Substitutions in a nanobody against LptC

The target was LptC, the periplasmic protein of the LPS export ABC transporter, from a marine metagenome. None of these nanobodies was made or assayed, and all structures and binding effects were computed.

Target sequence: MTNEGLVRAIVHSGYLKKFQQKNFIFLEDSVTVDFFDHSEIHTTHLTSNSAEINEKSNFMRAIQSVVVKSDSGITLFTDTLSWDHSKQRIFTDDSVQVVTEKQDTLYGVGFESDMEMKYWKILKPSGVTDRMINE

Starting nanobody: EVQLVESGGGLVQTGGSLRLSCTASGSISSFNTIGWYRQVPGTQYELVAGILGESIIFYEDSVKGRFTISRDNAKNTLYLQMNSLKPEDTGMYYCAGTEKVTGENSWGQGTQVTVSS

This is the structural model for those sequences.
Amino acid sequence: MTNEGLVRAIVHSGYLKKFQQKNFIFLEDSVTVDFFDHSEIHTTHLTSNSAEINEKSNFMRAIQSVVVKSDSGITLFTDTLSWDHSKQRIFTDDSVQVVTEKQDTLYGVGFESDMEMKYWKILKPSGVTDRMINE
Amino acid sequence: EVQLVESGGGLVQTGGSLRLSCTASGSISSFNTIGWYRQVPGTQYELVAGILGESIIFYEDSVKGRFTISRDNAKNTLYLQMNSLKPEDTGMYYCAGTEKVTGENSWGQGTQVTVSS
């Protein structure tokens, strides 16, 4: 725990690239991220093949084979997922699969949620059921 | 211009621990990204652990669960706690970072870590 800052994410990868003239950091060779709330309590765990981080905007994008498991009980599968700290939201425009706490599987295109994935929705739901998910 | 000075390296047996310190001559919070790089002889520098922006911590997979990065802004010091050390952790460890305002990189002179079997 740092003396001045709250830890909001811990990231692991096999390789990190930083381009001096760009504000981006690229993470490669299997990425894991653990996210924490403002009280430093764990909220979500992410895995992907790679990721990029914009150092100035606090924007992160996980890329390829993205799996996110929230402590609220959902698991999200998608190709790309973005964290936008300035807008306080998590989103993708890609195809998604969400497994709920009750073990229902939901499909669609597009996803958005708050930073803790407590309030989430699939933007264009598909499949057998279009249930409202509240928690 | 902020200067970075490392300390805490040394010789240690496999399974041992070391704590590296990096003291800044100015404010350590002036860095947008700051971390610990290591160089094994004959290889490139690799970022082992870093603080990215204000709230993101990075660890290379090879040190996951064994190394912990932290900083103390009041003391202008960055730390690397290195536990369960292995011979492959042997190398020169550098504190380095990029300043927020200027975009300039600052590097320390390094501290040697040697892990024997």
């Amino acid at each position: 725990m740092t003396n001045e800052g709250l830890v909001r994410a811990i990231v692991h990868s096999g390789y990190l690239k930083k381009f001096q003239q760009k504000n981006f950091i690229f993470l490669e060779d299997s990425v894991t991220v653990d996210f924490f709330d403002h009280s430093e309590i764990h909220t979500t765990h992410l895995t992907s093949n790679s990721a990029e981080i914009n150092e100035k905007s606090n924007f992160m994008r996980a890329i390829q084979s993205v799996v996110v498991k929230s402590d609220s009980g959902i698991t999200l599968f998608t190709d790309t997922l973005s964290w936008d700290h300035s807008k306080q939201r998590i989103f993708t425009d890609d195809s998604v699969q969400v497994v709920t706490e009750k073990q229902d599987t939901l499909y669609g295109v597009g996803f958005e949620s708050d930073m803790e994935m407590k309030y989430w929705k699939i933007l264009k739901p598909s499949g057998v059921t279009d249930r409202m998910i509240n928690e | 211009e902020v200067q970075l000075v490392e300390s805490g390296g040394g010789l240690v047996q496999t399974g041992g621990s070391l704590r590296l310190s990096c003291t800044a001559s100015g404010s350590i919070s002036s860095f947008n990204t700051i971390g610990w790089y290591r160089q094994v002889p004959g290889t490139q520098y690799e970022l082992v652990a870093g603080i990215l922006g204000e709230s993101i911590i990075f660890y290379e997979d090879s040190v996951k669960g064994r190394f912990t990065i932290s900083r103390d802004n009041a003391k202008n010091t960055l730390y690397l706690q290195m536990n369960s050390l292995k011979p492959e952790d042997t190398g020169m460890y550098y504190c380095a970072g990029t300043e927020k305002v200027t975009g300039e990189n600052s590097w320390g002179q390094g501290t040697q870590v040697t892990v024997s079997s």

Residues are numbered sequentially along each chain, not by an antibody scheme. In the starting model, the binder's CDR2 lay along a target strand, with S55, I57, Y59 and framework residue D61 making backbone hydrogen bonds to the target between R8 and S13. Binder I56 rested on target A9, and binder F58 covered target V11, L16 and L27. Binder L47 and L52 met target L16 and I25 respectively, while T33 in CDR1 hydrogen-bonded to target E55. This design was the first running best.

Trial 1. T33->Q in CDR1 with I57->V in CDR2 was predicted to be strongly deleterious, and the starting design stayed. Glutamine lengthened the side chain that had bonded to target E55, and valine shortened the one lying against target V7. The variant could not be placed reliably on the target, so there were no new contacts to show which change mattered.

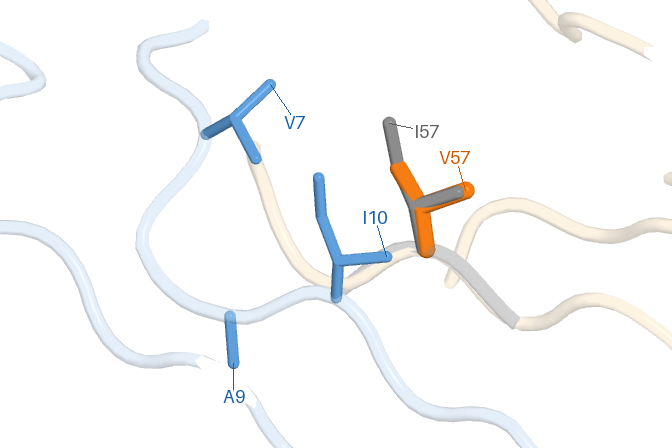
I57->V laid onto the earlier pose, with the old side chain gray, the new one orange, and target V7, A9 and I10 blue. Each close-up shows one of several predicted models, with close polar atoms joined by dashes; a bond that most other predictions lack is treated as absent in the text.

Trial 2. With N32->L, I56->V, Y59->A and T98->F, spread over all three CDRs, predicted affinity fell sharply. No dependable binding mode emerged. Binder N32 and T98 had only grazed the target, whereas I56 had touched target A9 and Y59 had lain against target I10 and H12. Losing the tyrosine ring was a plausible cause, though it was never tested alone.

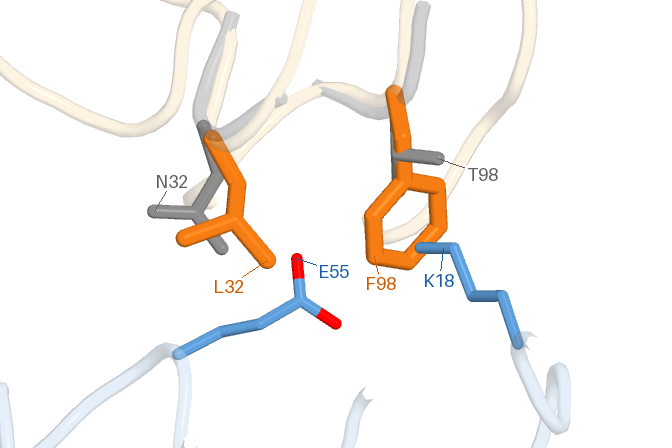
N32->L and T98->F overlaid on the earlier pose, near target K18 and E55.

Trial 3. The combination of L52->S, E54->G, F58->W and T98->V was predicted to impair binding severely. Serine removed the hydrophobic side chain that had met target I25, and tryptophan brought a larger ring to target V11, L16 and L27. The other two positions had made only marginal contact. The modelled complex was too uncertain to tell lost packing from crowding.

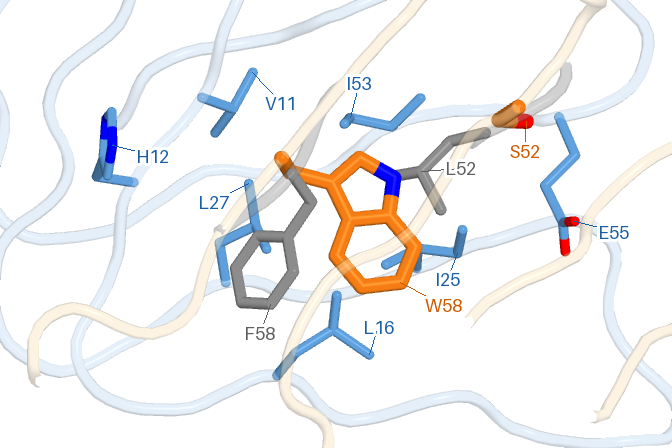
F58->W and L52->S on the earlier pose, with target V11, L16, I25 and L27.

Trial 4. Predicted affinity dropped steeply after F58->Q in CDR2 and N105->D in CDR3. Binder N105 had merely brushed target Q20, so the likelier problem was a polar amide on the hydrophobic patch that F58 had covered. This remained an inference, since the variant had no trustworthy placement.

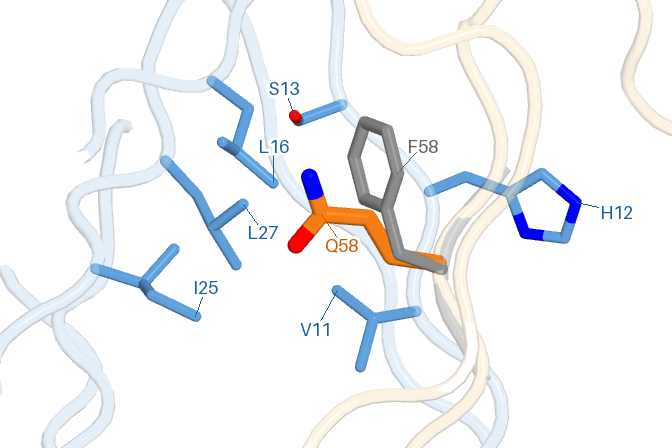
F58->Q superimposed on the earlier pose, facing target V11, L16 and L27.

Trial 5. The single CDR2 substitution S55->D was predicted to be neutral. Aspartate kept the backbone hydrogen bonds to target R8 and A9 and added a salt bridge to R8. Pairing charges costs both some hydration, which may have cancelled the attraction. The substitution was not carried forward.

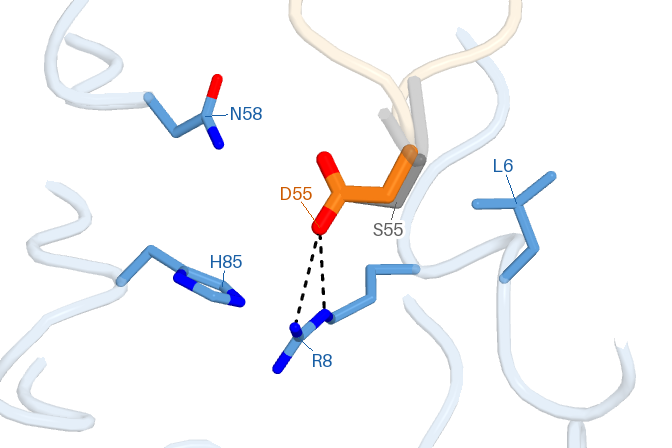
S55->D beside target L6, R8, N58 and H85.

Trial 6. Together, T33->V, I57->V, F58->Y and Y59->D were predicted to be highly deleterious. Valine could not replace the T33 side-chain hydrogen bond to target E55, and the changes at binder 57 and 59 reduced the surface available to target V7, I10 and H12. Tyrosine also added a hydroxyl at the hydrophobic patch. Any of these could have contributed, and the new contacts were uncertain.

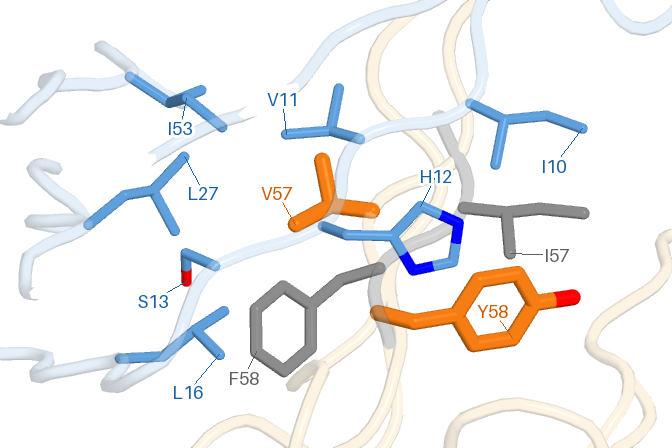
I57->V and F58->Y with target I10, V11, L16 and L27.

Trial 7. F58->S paired with N105->S brought a large fall in predicted affinity. As in trial 4, no reliable complex was found and the CDR3 substitution involved only a marginal contact. Serine at binder 58 was probably too small and polar to cover target V11, L16 and L27.

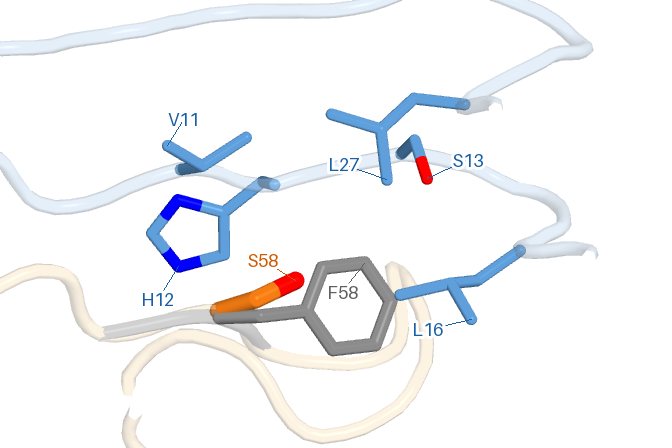
F58->S placed on the earlier pose, opposite target V11, L16 and L27.

Trial 8. On its own, I56->G was predicted to impair binding greatly. Isoleucine had rested on target A9, within the paired stretch of CDR2, and without it the nanobody found no convincing position. Glycine removes side-chain packing and loosens the backbone, and either effect could have undermined the strand pairing.

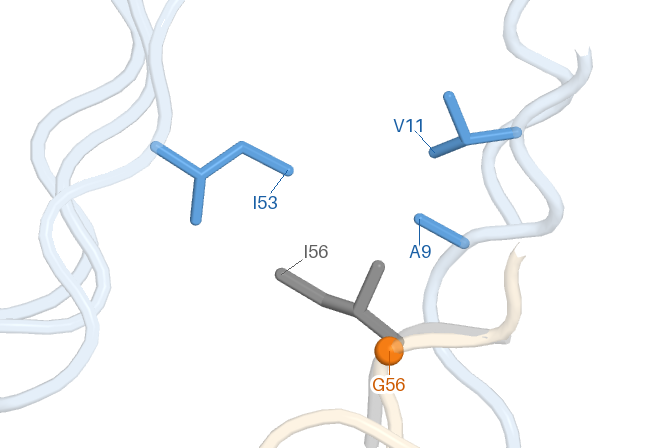
I56->G laid onto the earlier pose, near target A9, V11 and I53.

Trial 9. The CDR2 substitutions S55->T and F58->D were predicted to be strongly deleterious, leaving the starting design as the running best. Threonine was a modest change beside target R8, but aspartate put a charge where a ring had met nonpolar target side chains. That seemed the likelier cause, although no dependable structure was available to support it.

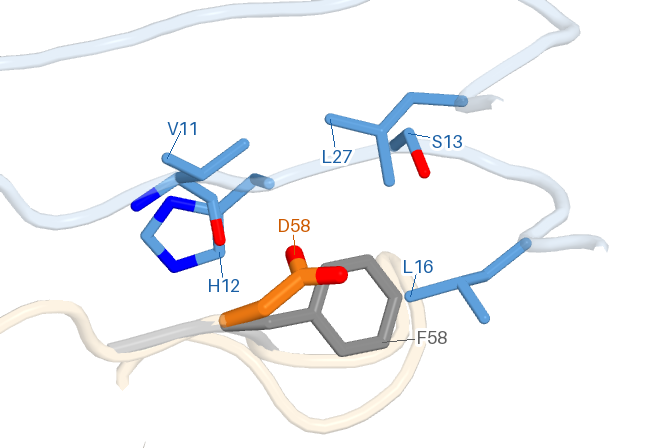
F58->D on the earlier pose, with target V11, S13, L16 and L27.

Trial 10. G53->N in CDR2 was predicted to improve binding, and the variant became the running best. Glycine had made no steady contact, whereas asparagine hydrogen-bonded to the backbone of target N54 and leaned on target E55. Binder S55 also gained a hydrogen bond to target R8, and binder I56 reached target V11. These additions apparently outweighed a new approach of like charges between binder D72 and target E4.

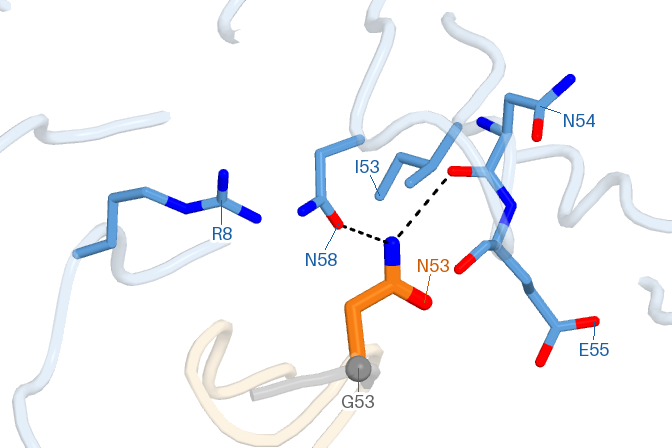
G53->N among target R8, I53, N54, E55 and N58.

Trial 11. With T33->Y and F58->L, predicted affinity rose, and both were carried forward. Tyrosine gave up the hydrogen bond to target E55 but lay against target K18 and I25. Leucine kept contact with target V11 and L16 while losing S13 and L27, suggesting that this patch needed a hydrophobic partner but not necessarily a ring. Binder L52 shifted from target I25 to E55, and binder N53 left its earlier partners for target N58. Neither substitution could be credited separately.

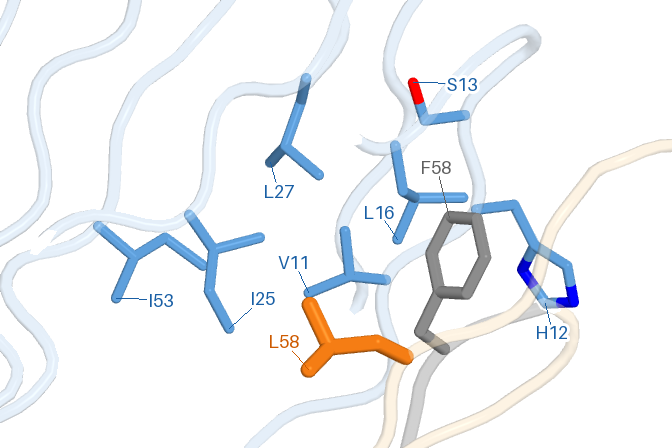
F58->L facing target V11, S13, L16 and L27.

Trial 12. I56->L with T98->F was predicted to impair binding severely, and neither was kept. Leucine met target V11 and I53, where isoleucine had met A9 and N58. In CDR3, phenylalanine lost the hydrogen bond that T98 by then made to target K18 and hardly reached the surface, while binder Y33 also came away from K18. Either the altered branching at 56 or the disturbance around target K18 could have been responsible.

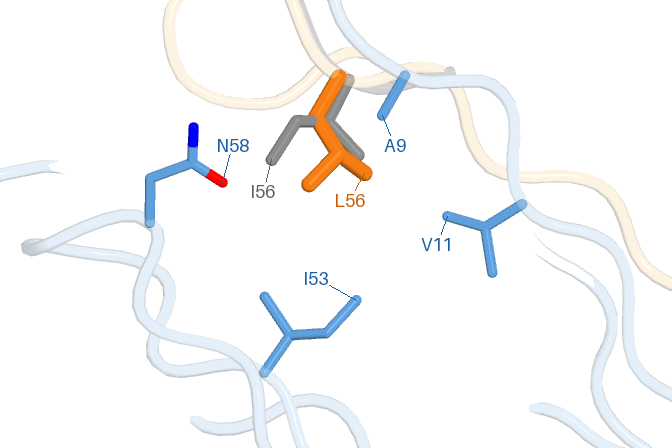
I56->L with target A9, V11, I53 and N58.

Trial 13. Y33->T, L52->W, E54->D and I57->L were jointly predicted to be beneficial, giving a new running best. Where leucine had touched only target E55, tryptophan spread across target I53, N58, F59, M60 and W83, a mostly hydrophobic surface suited to a broad ring. The restored T33 regained its hydrogen bond to target E55. Binder L57 kept the contacts of isoleucine, and D54 remained peripheral. Elsewhere, binder N32, Y37 and Q44 engaged target N58, K18 and K17 respectively, while binder Y59 left target I10. Tryptophan made the most conspicuous change, but its contribution was not isolated.

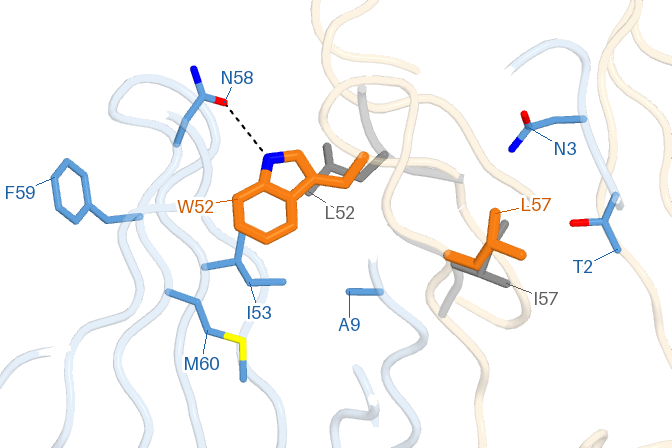
I57->L and L52->W with target A9, I53, N58, F59 and M60.

Trial 14. I56->V left predicted affinity about the same and was not adopted. Valine still touched target A9 and W83 but no longer reached H85. Binder S70 lost contact with target T2, and binder D72 moved away from the like charge of target E4. Set beside the glycine and leucine variants, this suggested that a beta-branched side chain, which favors strand geometry, suited position 56.

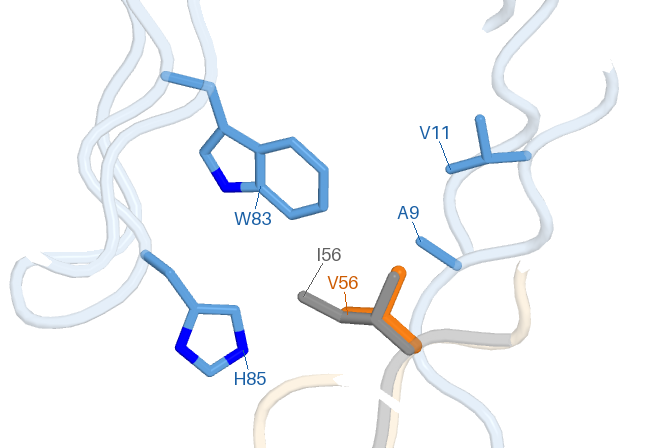
I56->V near target A9, V11, W83 and H85.

Trial 15. In CDR3, T98->S and G103->S were predicted to be neutral, so the running best stood. Binder S98 stayed against target E55 but exchanged hydrogen bonds to target K18 and E55 for bonding to N23. Binder S103 retained the backbone bond to target N23 and added contact with target K56. The gains and losses appeared to balance.

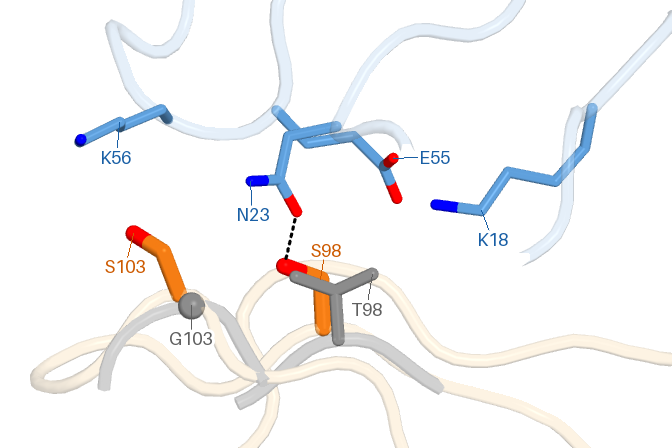
T98->S and G103->S beside target K18, N23, E55 and K56.

Trial 16. After W52->F, N53->G, L57->I and T98->D, predicted affinity fell far below that of the running best. Phenylalanine sat on target I25 and E55, away from the surface tryptophan had covered, and glycine gave up contact with target N58 and H85. Isoleucine preserved the backbone pairing. Aspartate formed a salt bridge with target K18 but also lay near the negative charge of target E55. Binder N32 and Q44 lost contacts too, and new packing by L58 and Y59 evidently did not compensate. No single substitution could be blamed.

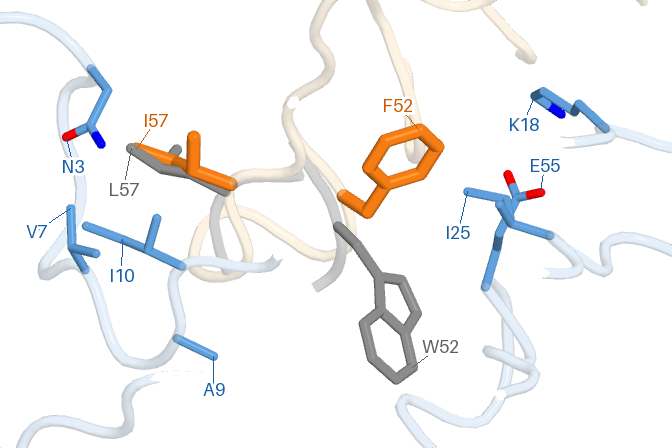
W52->F and L57->I with target V7, A9, I10, I25 and E55.

The best design overall came from trial 13 and was predicted to bind far better than the start. It carried L52->W, G53->N, E54->D, I57->L and F58->L, all in CDR2.

Final nanobody: EVQLVESGGGLVQTGGSLRLSCTASGSISSFNTIGWYRQVPGTQYELVAGIWNDSILLYEDSVKGRFTISRDNAKNTLYLQMNSLKPEDTGMYYCAGTEKVTGENSWGQGTQVTVSS

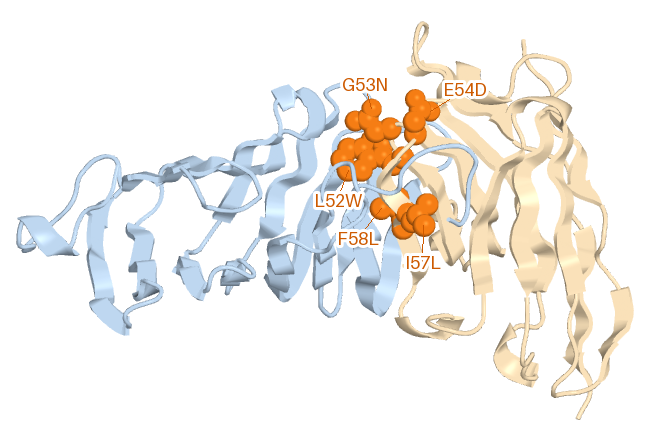
The whole final complex, with the target pale blue, the binder pale orange, and side chains that differ from the start as orange spheres.

The predictions favored a binder whose backbone, from S55 to D61, paired with the target strand from R8 to S13. Along that stretch they preferred isoleucine or valine at binder 56 and accepted isoleucine or leucine at 57. At 58 they favored leucine or phenylalanine against the hydrophobic surface around target V11. The best model also placed tryptophan at binder 52 against target F59, M60 and W83, and asparagine at 53, the only substitution predicted to help on its own. Small hydroxyl-bearing residues at binder 33 and 98 suited the charged region around target K18 and E55, although tyrosine was also accommodated at 33. Binder framework residues 44 to 47 extended the interface along target Y15 to Q20.

The clearest thing to avoid was glycine at binder 56. Polar, charged or larger residues at 58, smaller replacements at 52, and hydrophobic or acidic residues at 98 also accompanied large predicted losses, though always alongside other substitutions. An added salt bridge to target R8 brought no predicted gain.